Target, archemetzincin: MVDIELLRALLNLLPSILPNWIFELNNPVPPPIKAYSAERKQYKASVIALYLPKFSGYTLGITPYDIYEEGFNFLFGLAMPKVGKAIVSYHRLRPEFYGFTPNFKLLLERLGKEAVHELLHLHGLHHCPNSKCVMSFSNSLLDTDLKEIMPCEQCRRKITSS

Starting minibinder: QLSAIYESEGFRNILARLARGNTIAVIRVIDRKDATEEEASAPNVRFSPDYDPDDYDEEEPEELEELLENGELYDDDFIYAN

Predicted structure:
């Protein structure tokens, strides 16, 4: 079940990063049965994203479930710009997953970074070579922790020109 | 302002559905430049209007087979973990 306090905090955070965007919480959906791999105990991210409701604008899904994709043992998130849909999992963003004490602020920061990153992919931005930019590629959780939630100046300019 | 939004009946209905096993939260995101005049005048955070998912009969996405067959879902810029 999605953490309600985390979801509230995310909805408060996102407008501070993307002030010209509107965020509308809609009715949640169940994970599609077709996405589940019992062998992996994971959901395939592309199938979750494709089965999200279609709206004008973008659709962002947030899930506590672990996700993977072809060629990846796991993901933090996946964007499908051609259909305007993205999925973010916080399963592996939780400090508890790695044996550490729960930390709500850190979880929220990680989730916010992943959400902003995928939304900007949907908006047409590619990976940024600036390792401090939210649009930099993250190969590991450490990469995510070291980058900022804000897009760099170059990427910010692309948000308004897109 | 945002706390009042979270106290609304619409928000409580969404929470009830999450509790019943609809476990993927769904956020619609709109660039304000593409919003209708009514949407653009609302707060940056809001809840869906009277959509009843219990009446929803979702068909299998016709796009799935086409996109997977064409390989369009697996672009280097679209699939990476951040």
């Amino acid at each position: 079940m999605v953490d309600i306090e985390l979801l509230r905090a995310l909805l408060n955070l996102l407008p501070s990063i993307l002030p010209n965007w509107i965020f509308e919480l809609n009715n949640p959906v169940p994970p599609p049965i077709k996405a589940y791999s019992a062998e992996r105990k994971q959901y395939k991210a592309s199938v979750i994203a494709l089965y999200l409701p279609k709206f004008s604008g973008y659709t962002l899904g947030i899930t506590p479930y672990d996700i993977y994709e072809e060629g990846f043992n796991f993901l933090f998130g996946l964007a499908m710009p051609k259909v305007g849909k993205a999925i973010v999992s916080y399963h592996r963003l939780r400090p508890e997953f790695y044996g550490f004490t729960p930390n709500f602020k850190l979880l929220l920061e990680r989730l916010g970074k992943e959400a902003v990153h995928e939304l900007l992919h949907l908006h047409g931005l590619h990976h940024c070579p600036n390792s401090k930019c939210v649009m930099s590629f993250s190969n590991s959780l450490l990469d995510t922790d070291l980058k900022e939630i804000m897009p760099c100046e170059q990427c910010r300019r692309k948000i308004t020109s897109s | 302002q945002l706390s009042a939004i979270y106290e609304s009946e619409g928000f409580r209905n969404i929470l009830a559905r999450l509790a019943r096993g609809n476990t993927i939260a769904v956020i619609r995101v709109i660039d304000r430049k593409d919003a209708t005049e009514e949407e653009a005048s609302a707060p940056n955070v809001r809840f869906s209007p009277d959509y009843d998912p219990d009446d929803y009969d979702e068909e299998e996405p016709e796009e799935l087979e086409e996109l997977l067959e064409n390989g369009e879902l697996y672009d280097d810029d679209f699939i990476y973990a951040n």

All structures and outcomes here are computed predictions, not measurements.

## Candidate 1

I5->V + N44->Q + F78->W is expected to help and becomes the best design so far. In a binder loop, the longer Q44 keeps asparagine's hydrogen bond to the target's P19 backbone and also reaches those of L18 and W21. Binder W78 settles against target K82, while position 5 makes no lasting contact. Either loop mutation could explain the gain.

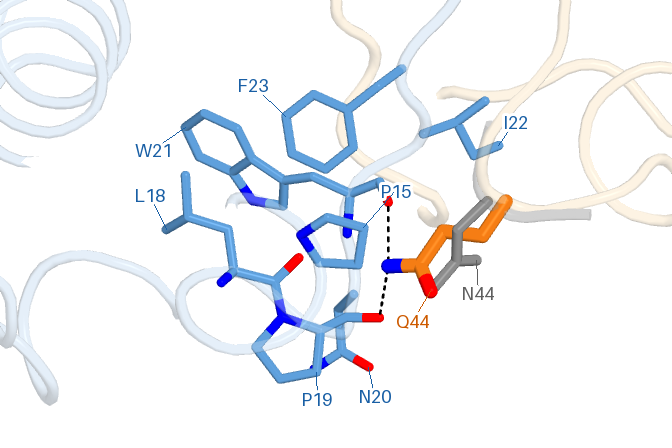
N44->Q (old side chain gray, new orange) beside target L18, P19 and W21 (blue). Only one of the repeated predictions is pictured each time, with dashes for its possible hydrogen bonds; the description keeps to bonds found in a majority of the models.

## Candidate 2

L15->I + L18->M + Y74->A is predicted to make little difference and is not kept. On the binder's second helix, I15 still meets target I4, and M18 adds target M1. Alanine gives up the tyrosine's hydrogen bonds to target K44 and E69, so gains and losses may cancel.

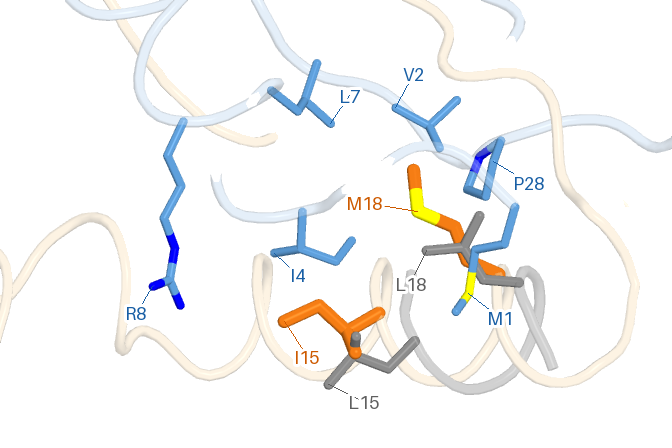
L18->M + L15->I with target M1, V2, I4 and P28.

## Candidate 3

R28->V + V45->L + N82->H is expected to hurt and is dropped. Valine in the binder's first strand loses a salt bridge to target E24 and hydrogen bonds to S56. At the binder's tip, H82 bonds to target E114 but releases S138. Binder L45 keeps valine's partners, making the polar losses likelier causes.

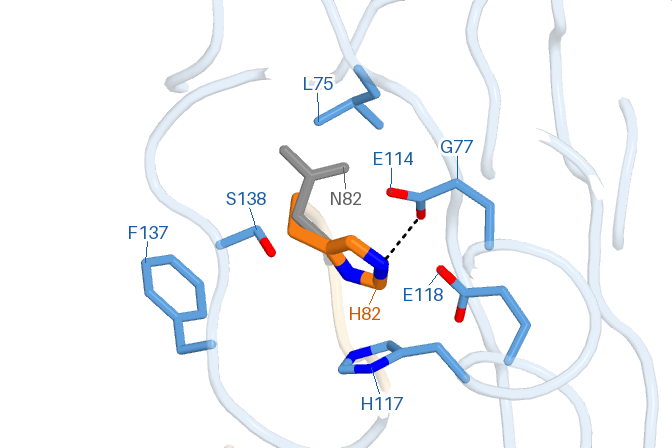
N82->H among target G77, E114, H117 and S138.

## Candidate 4

With I14->S + F47->L + A81->W, the prediction stays about level, and the best design so far stands. The small serine on the second helix loses target L25 and N26. Binder L47 still rests on target L25, and W81 keeps alanine's partners, target F72 and L75, adding a backbone hydrogen bond to H127.

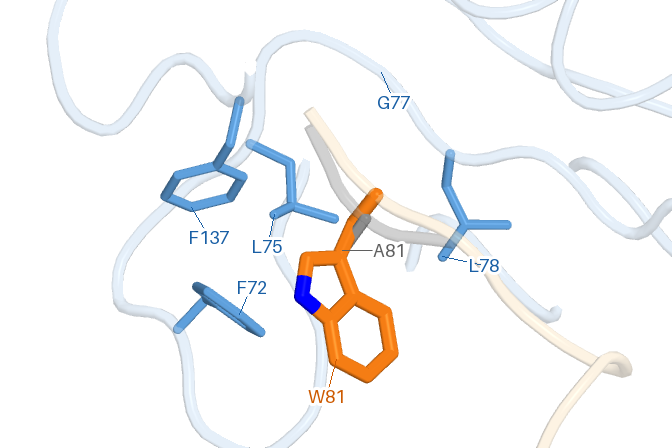
A81->W near target F72 and L75.

## Candidate 5

F47->H + L64->P + L68->M is expected to neither help nor hurt, so it is set aside. On the binder's fourth helix, P64 adds target Y51 to its L50 contact, while M68 leaves target S46 and L50. Binder H47 only grazes target L25, suggesting that close packing there is dispensable.

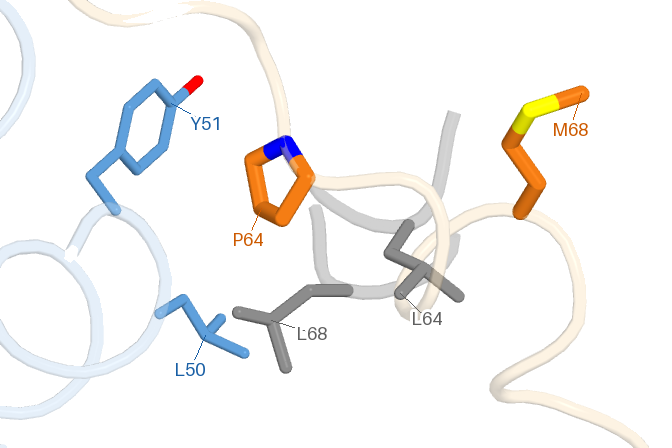
L64->P + L68->M by target L50 and Y51, with the old binder superposed on the new pose.

## Candidate 6

R17->W + R28->D + E65->M comes out about even and is not adopted. Binder W17 keeps target N27 and P28. Aspartate puts a like charge beside target E24, though the backbone pairing survives. Methionine trades polar bonds with target K34 and Y51 for packing against V47, L50 and Y51, which may compensate.

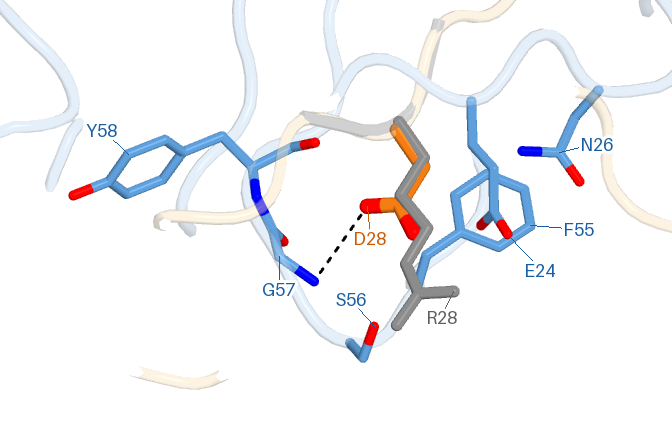
R28->D with target E24, F55, S56 and G57.

## Candidate 7

T23->E + I24->M + I27->L is expected to help, and all three mutations carry forward. In the first strand, L27 reaches target L25, L60 and I62 as well as L11, plausibly fitting this hydrophobic patch better than isoleucine. Binder M24 gains target T63 while shedding some other packing, and E23 swaps a backbone bond with target V29 for contact along P28 to P30. Elsewhere, binder L18 now pairs its backbone with target V2.

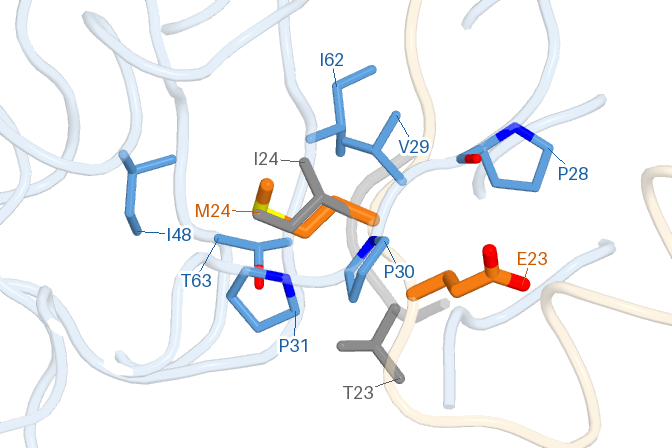
I24->M + T23->E beside target P28, V29, P30, P31, I48 and T63.

## Candidate 8

For D31->P + P61->V + A81->R, no real change is expected, and none is retained. Each adds contact with the target: proline with Y58, valine with L50, and arginine with E69 and E70. However, binder N82 loses its backbone pairing with target S138, possibly offsetting these additions.

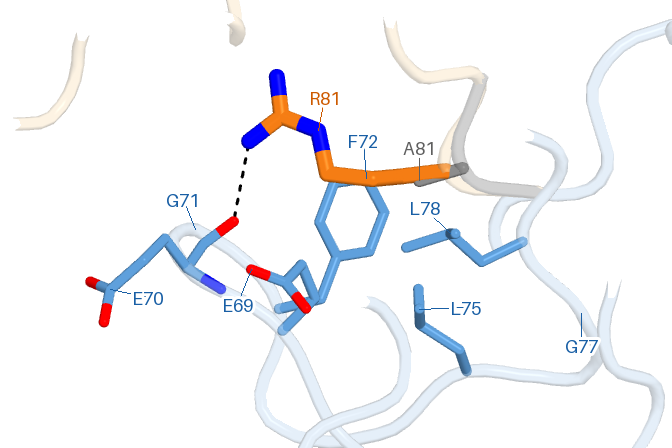
A81->R near target E69, E70, F72 and L75.

## Candidate 9

F47->V + S48->N + P61->V is predicted to help, giving a new best design so far. Just past the second strand, binder N48 adds hydrogen bonds to target E24 and N26. Position 47 skims target L25 before and after, and binder V61 adds target L50. Since P61->V also appeared in neutral candidate 8, the asparagine is a plausible contributor, though it is not isolated.

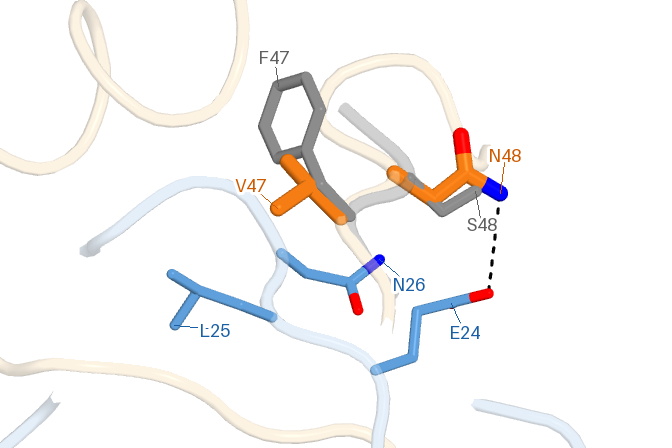
S48->N + F47->V alongside target E24, L25 and N26.

## Candidate 10

N22->Q + E62->Q + A81->S is expected to hurt and is discarded. Binder Q22 loosens from target Y65, and the polar S81 no longer packs against hydrophobic target F72 and L75. Position 62 had little contact to lose. Backbone bonds from binder L18 and G21 to target V2 and M1 also disappear, which may matter as much.

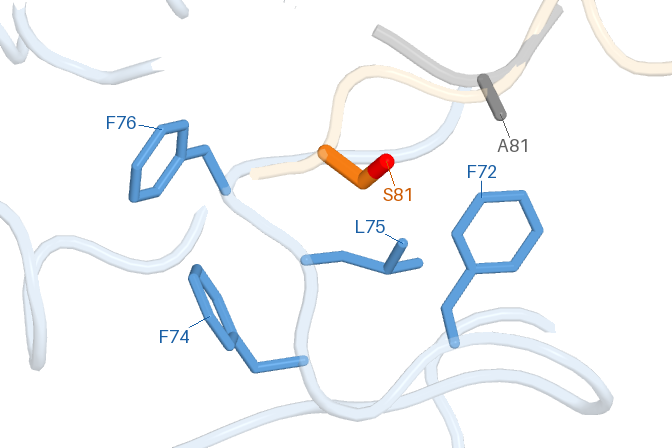
A81->S by target F72, F74, L75 and F76, with the old binder overlaid on the new pose.

## Candidate 11

Together, R17->E + D31->E + E65->Q are predicted to hurt, so they go no further. Binder E17 lacks arginine's hydrogen bond to the target's P28 backbone, and uncharged Q65 cannot form a salt bridge with target K34. Position 31 keeps its partners. The bond between binder L18 and target V2 again breaks, another possible cause.

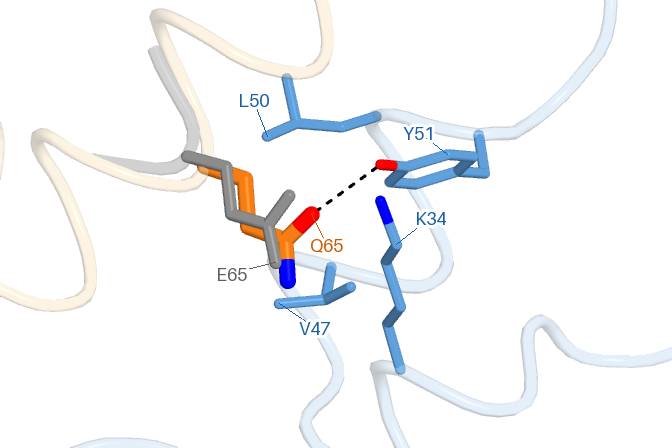
E65->Q with target K34, V47 and Y51.

## Candidate 12

L2->D + N48->Y + A81->S is expected to hurt, leaving the best design so far in place. Tyrosine forfeits the asparagine's hydrogen bonds to target E24 and N26. This time binder S81 holds on to target F72 and L75, and position 2 has no stable contact either way, so suspicion falls mainly on position 48.

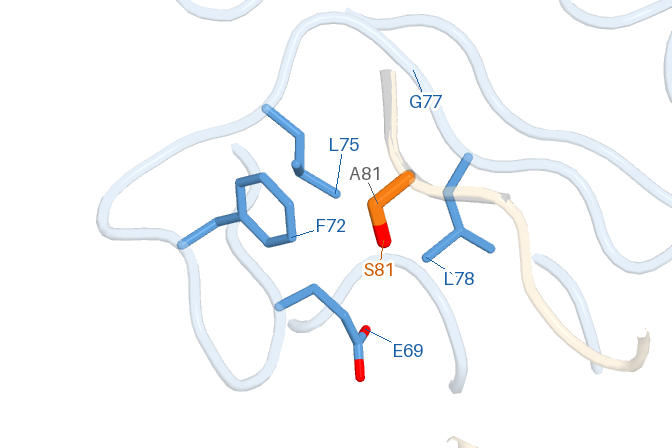
A81->S beside target F72 and L75.

## Candidate 13

L15->V + R20->S + D77->G is expected to help and joins the best design so far. Valine on the second helix meets target I4, as leucine did. Binder positions 20 and 77 still only brush the target, at M1 and at P81 and K82 respectively. The contacts do not explain this gain.

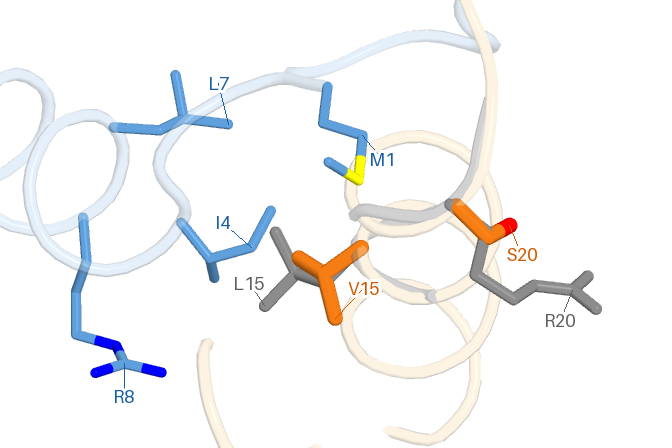
L15->V + R20->S near target M1, I4, L7 and R8.

## Candidate 14

Y6->G + S20->E + E65->I has little expected effect and is left behind. Glycine on the first helix removes the ring lying against target R8, L11 and N12. Isoleucine touches target K34 and Y51 without glutamate's polar bonds, and position 20 remains peripheral. These helix interactions appear to be expendable.

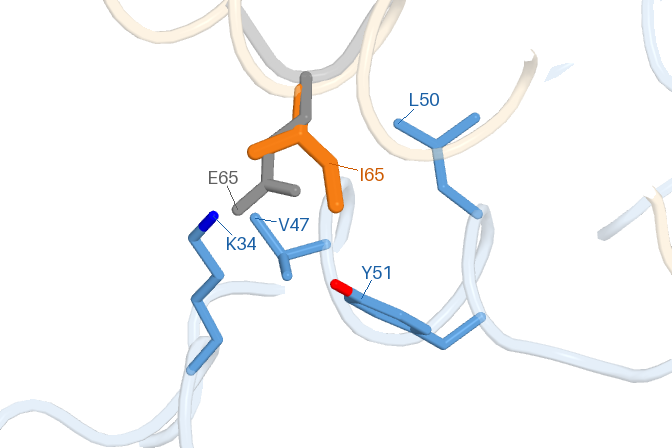
E65->I next to target K34 and Y51.

## Candidate 15

Y6->F + D54->N + Y80->V is predicted to be roughly neutral and is not taken up. Phenylalanine preserves the ring's packing without the hydrogen bonds. In the binder's loops, N54 leaves target K54, while V80 loses target H126 but keeps its backbone pairing with A79, perhaps enough to hold the tail.

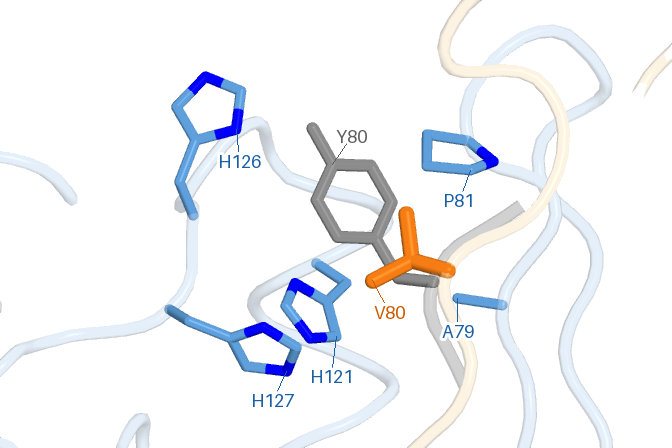
Y80->V among target A79, P81, H121 and H126.

## Candidate 16

Y6->L + I14->V + L64->V is expected to hurt and is dropped. Of these smaller helix residues, L6 loses target N12, V14 loses target N26, and V64 retains target L50. Deeper cuts at positions 6 and 14 were tolerated earlier, so the loss of backbone bonds to target M1 and V2 seems a better explanation.

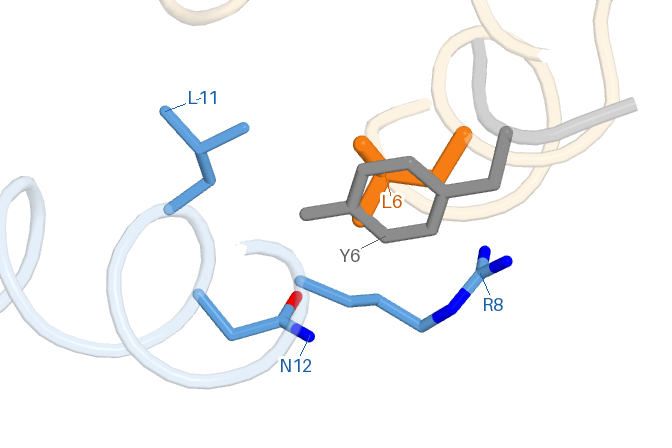
Y6->L with target R8, L11 and N12.

## Candidate 17

Y51->R + G77->S + A81->V is predicted to hurt and is not kept. Binder R51 gains a salt bridge to target E24 while binder N48 loses its hydrogen bond there, suggesting competition. Next to the new serine, binder D76 loses its backbone bond to target K82. Valine keeps alanine's partners.

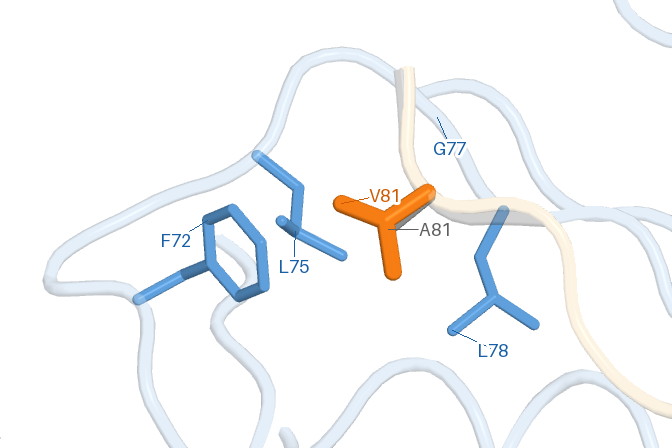
A81->V near target F72, L75, G77 and L78.

## Final design

Candidate 13 is the overall best, combining its mutations with those of candidates 1, 7 and 9. Its interface is confidently modelled and is predicted to be far better than the starting one.

Final sequence: QLSAVYESEGFRNIVARLASGNEMAVLRVIDRKDATEEEASAPQVRVNPDYDPDDYDEEEVEELEELLENGELYDDGWIYAN

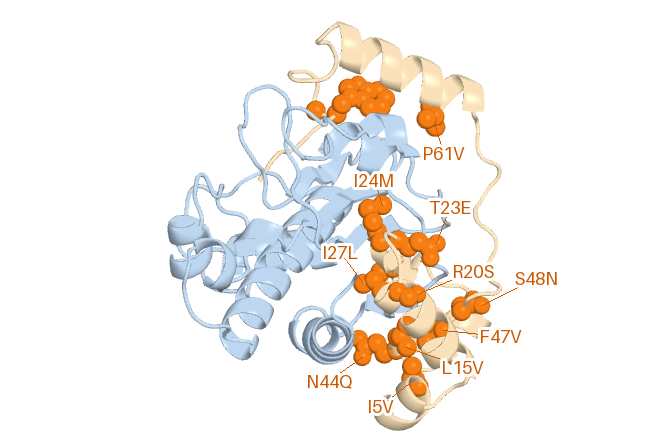
The final complex, with the target pale blue, the binder pale orange and side chains changed from the start as orange spheres.

## What the predictions favor

The modelled interface centers on backbone pairing by binder residues 24 to 32 and 44 to 48. Here the predictions favor hydrophobic M24 and L27 against the target's I48 and its L11, L25, L60 and I62 patch. They also favor amides at binder positions 44 and 48, which hydrogen bond to the target backbone around P19 and to E24. Each arrived with other mutations, so individual credit is uncertain.

At the edges, the predictions favor keeping binder N82 near target S138 and preserving the backbone bonds from binder L18 and G21 to the target's N terminus. Hydrophobic side chains at binder positions 15, 61 and 64 suit target I4, Y51 and L50.

Avoid combinations that break the bond to target V2, a recurring feature of candidates expected to hurt. Binder Y48, H82, S81 and V81 also warrant caution, having appeared only in such candidates. Bulky residues at binder position 81 are tolerated but bring no evident predicted benefit.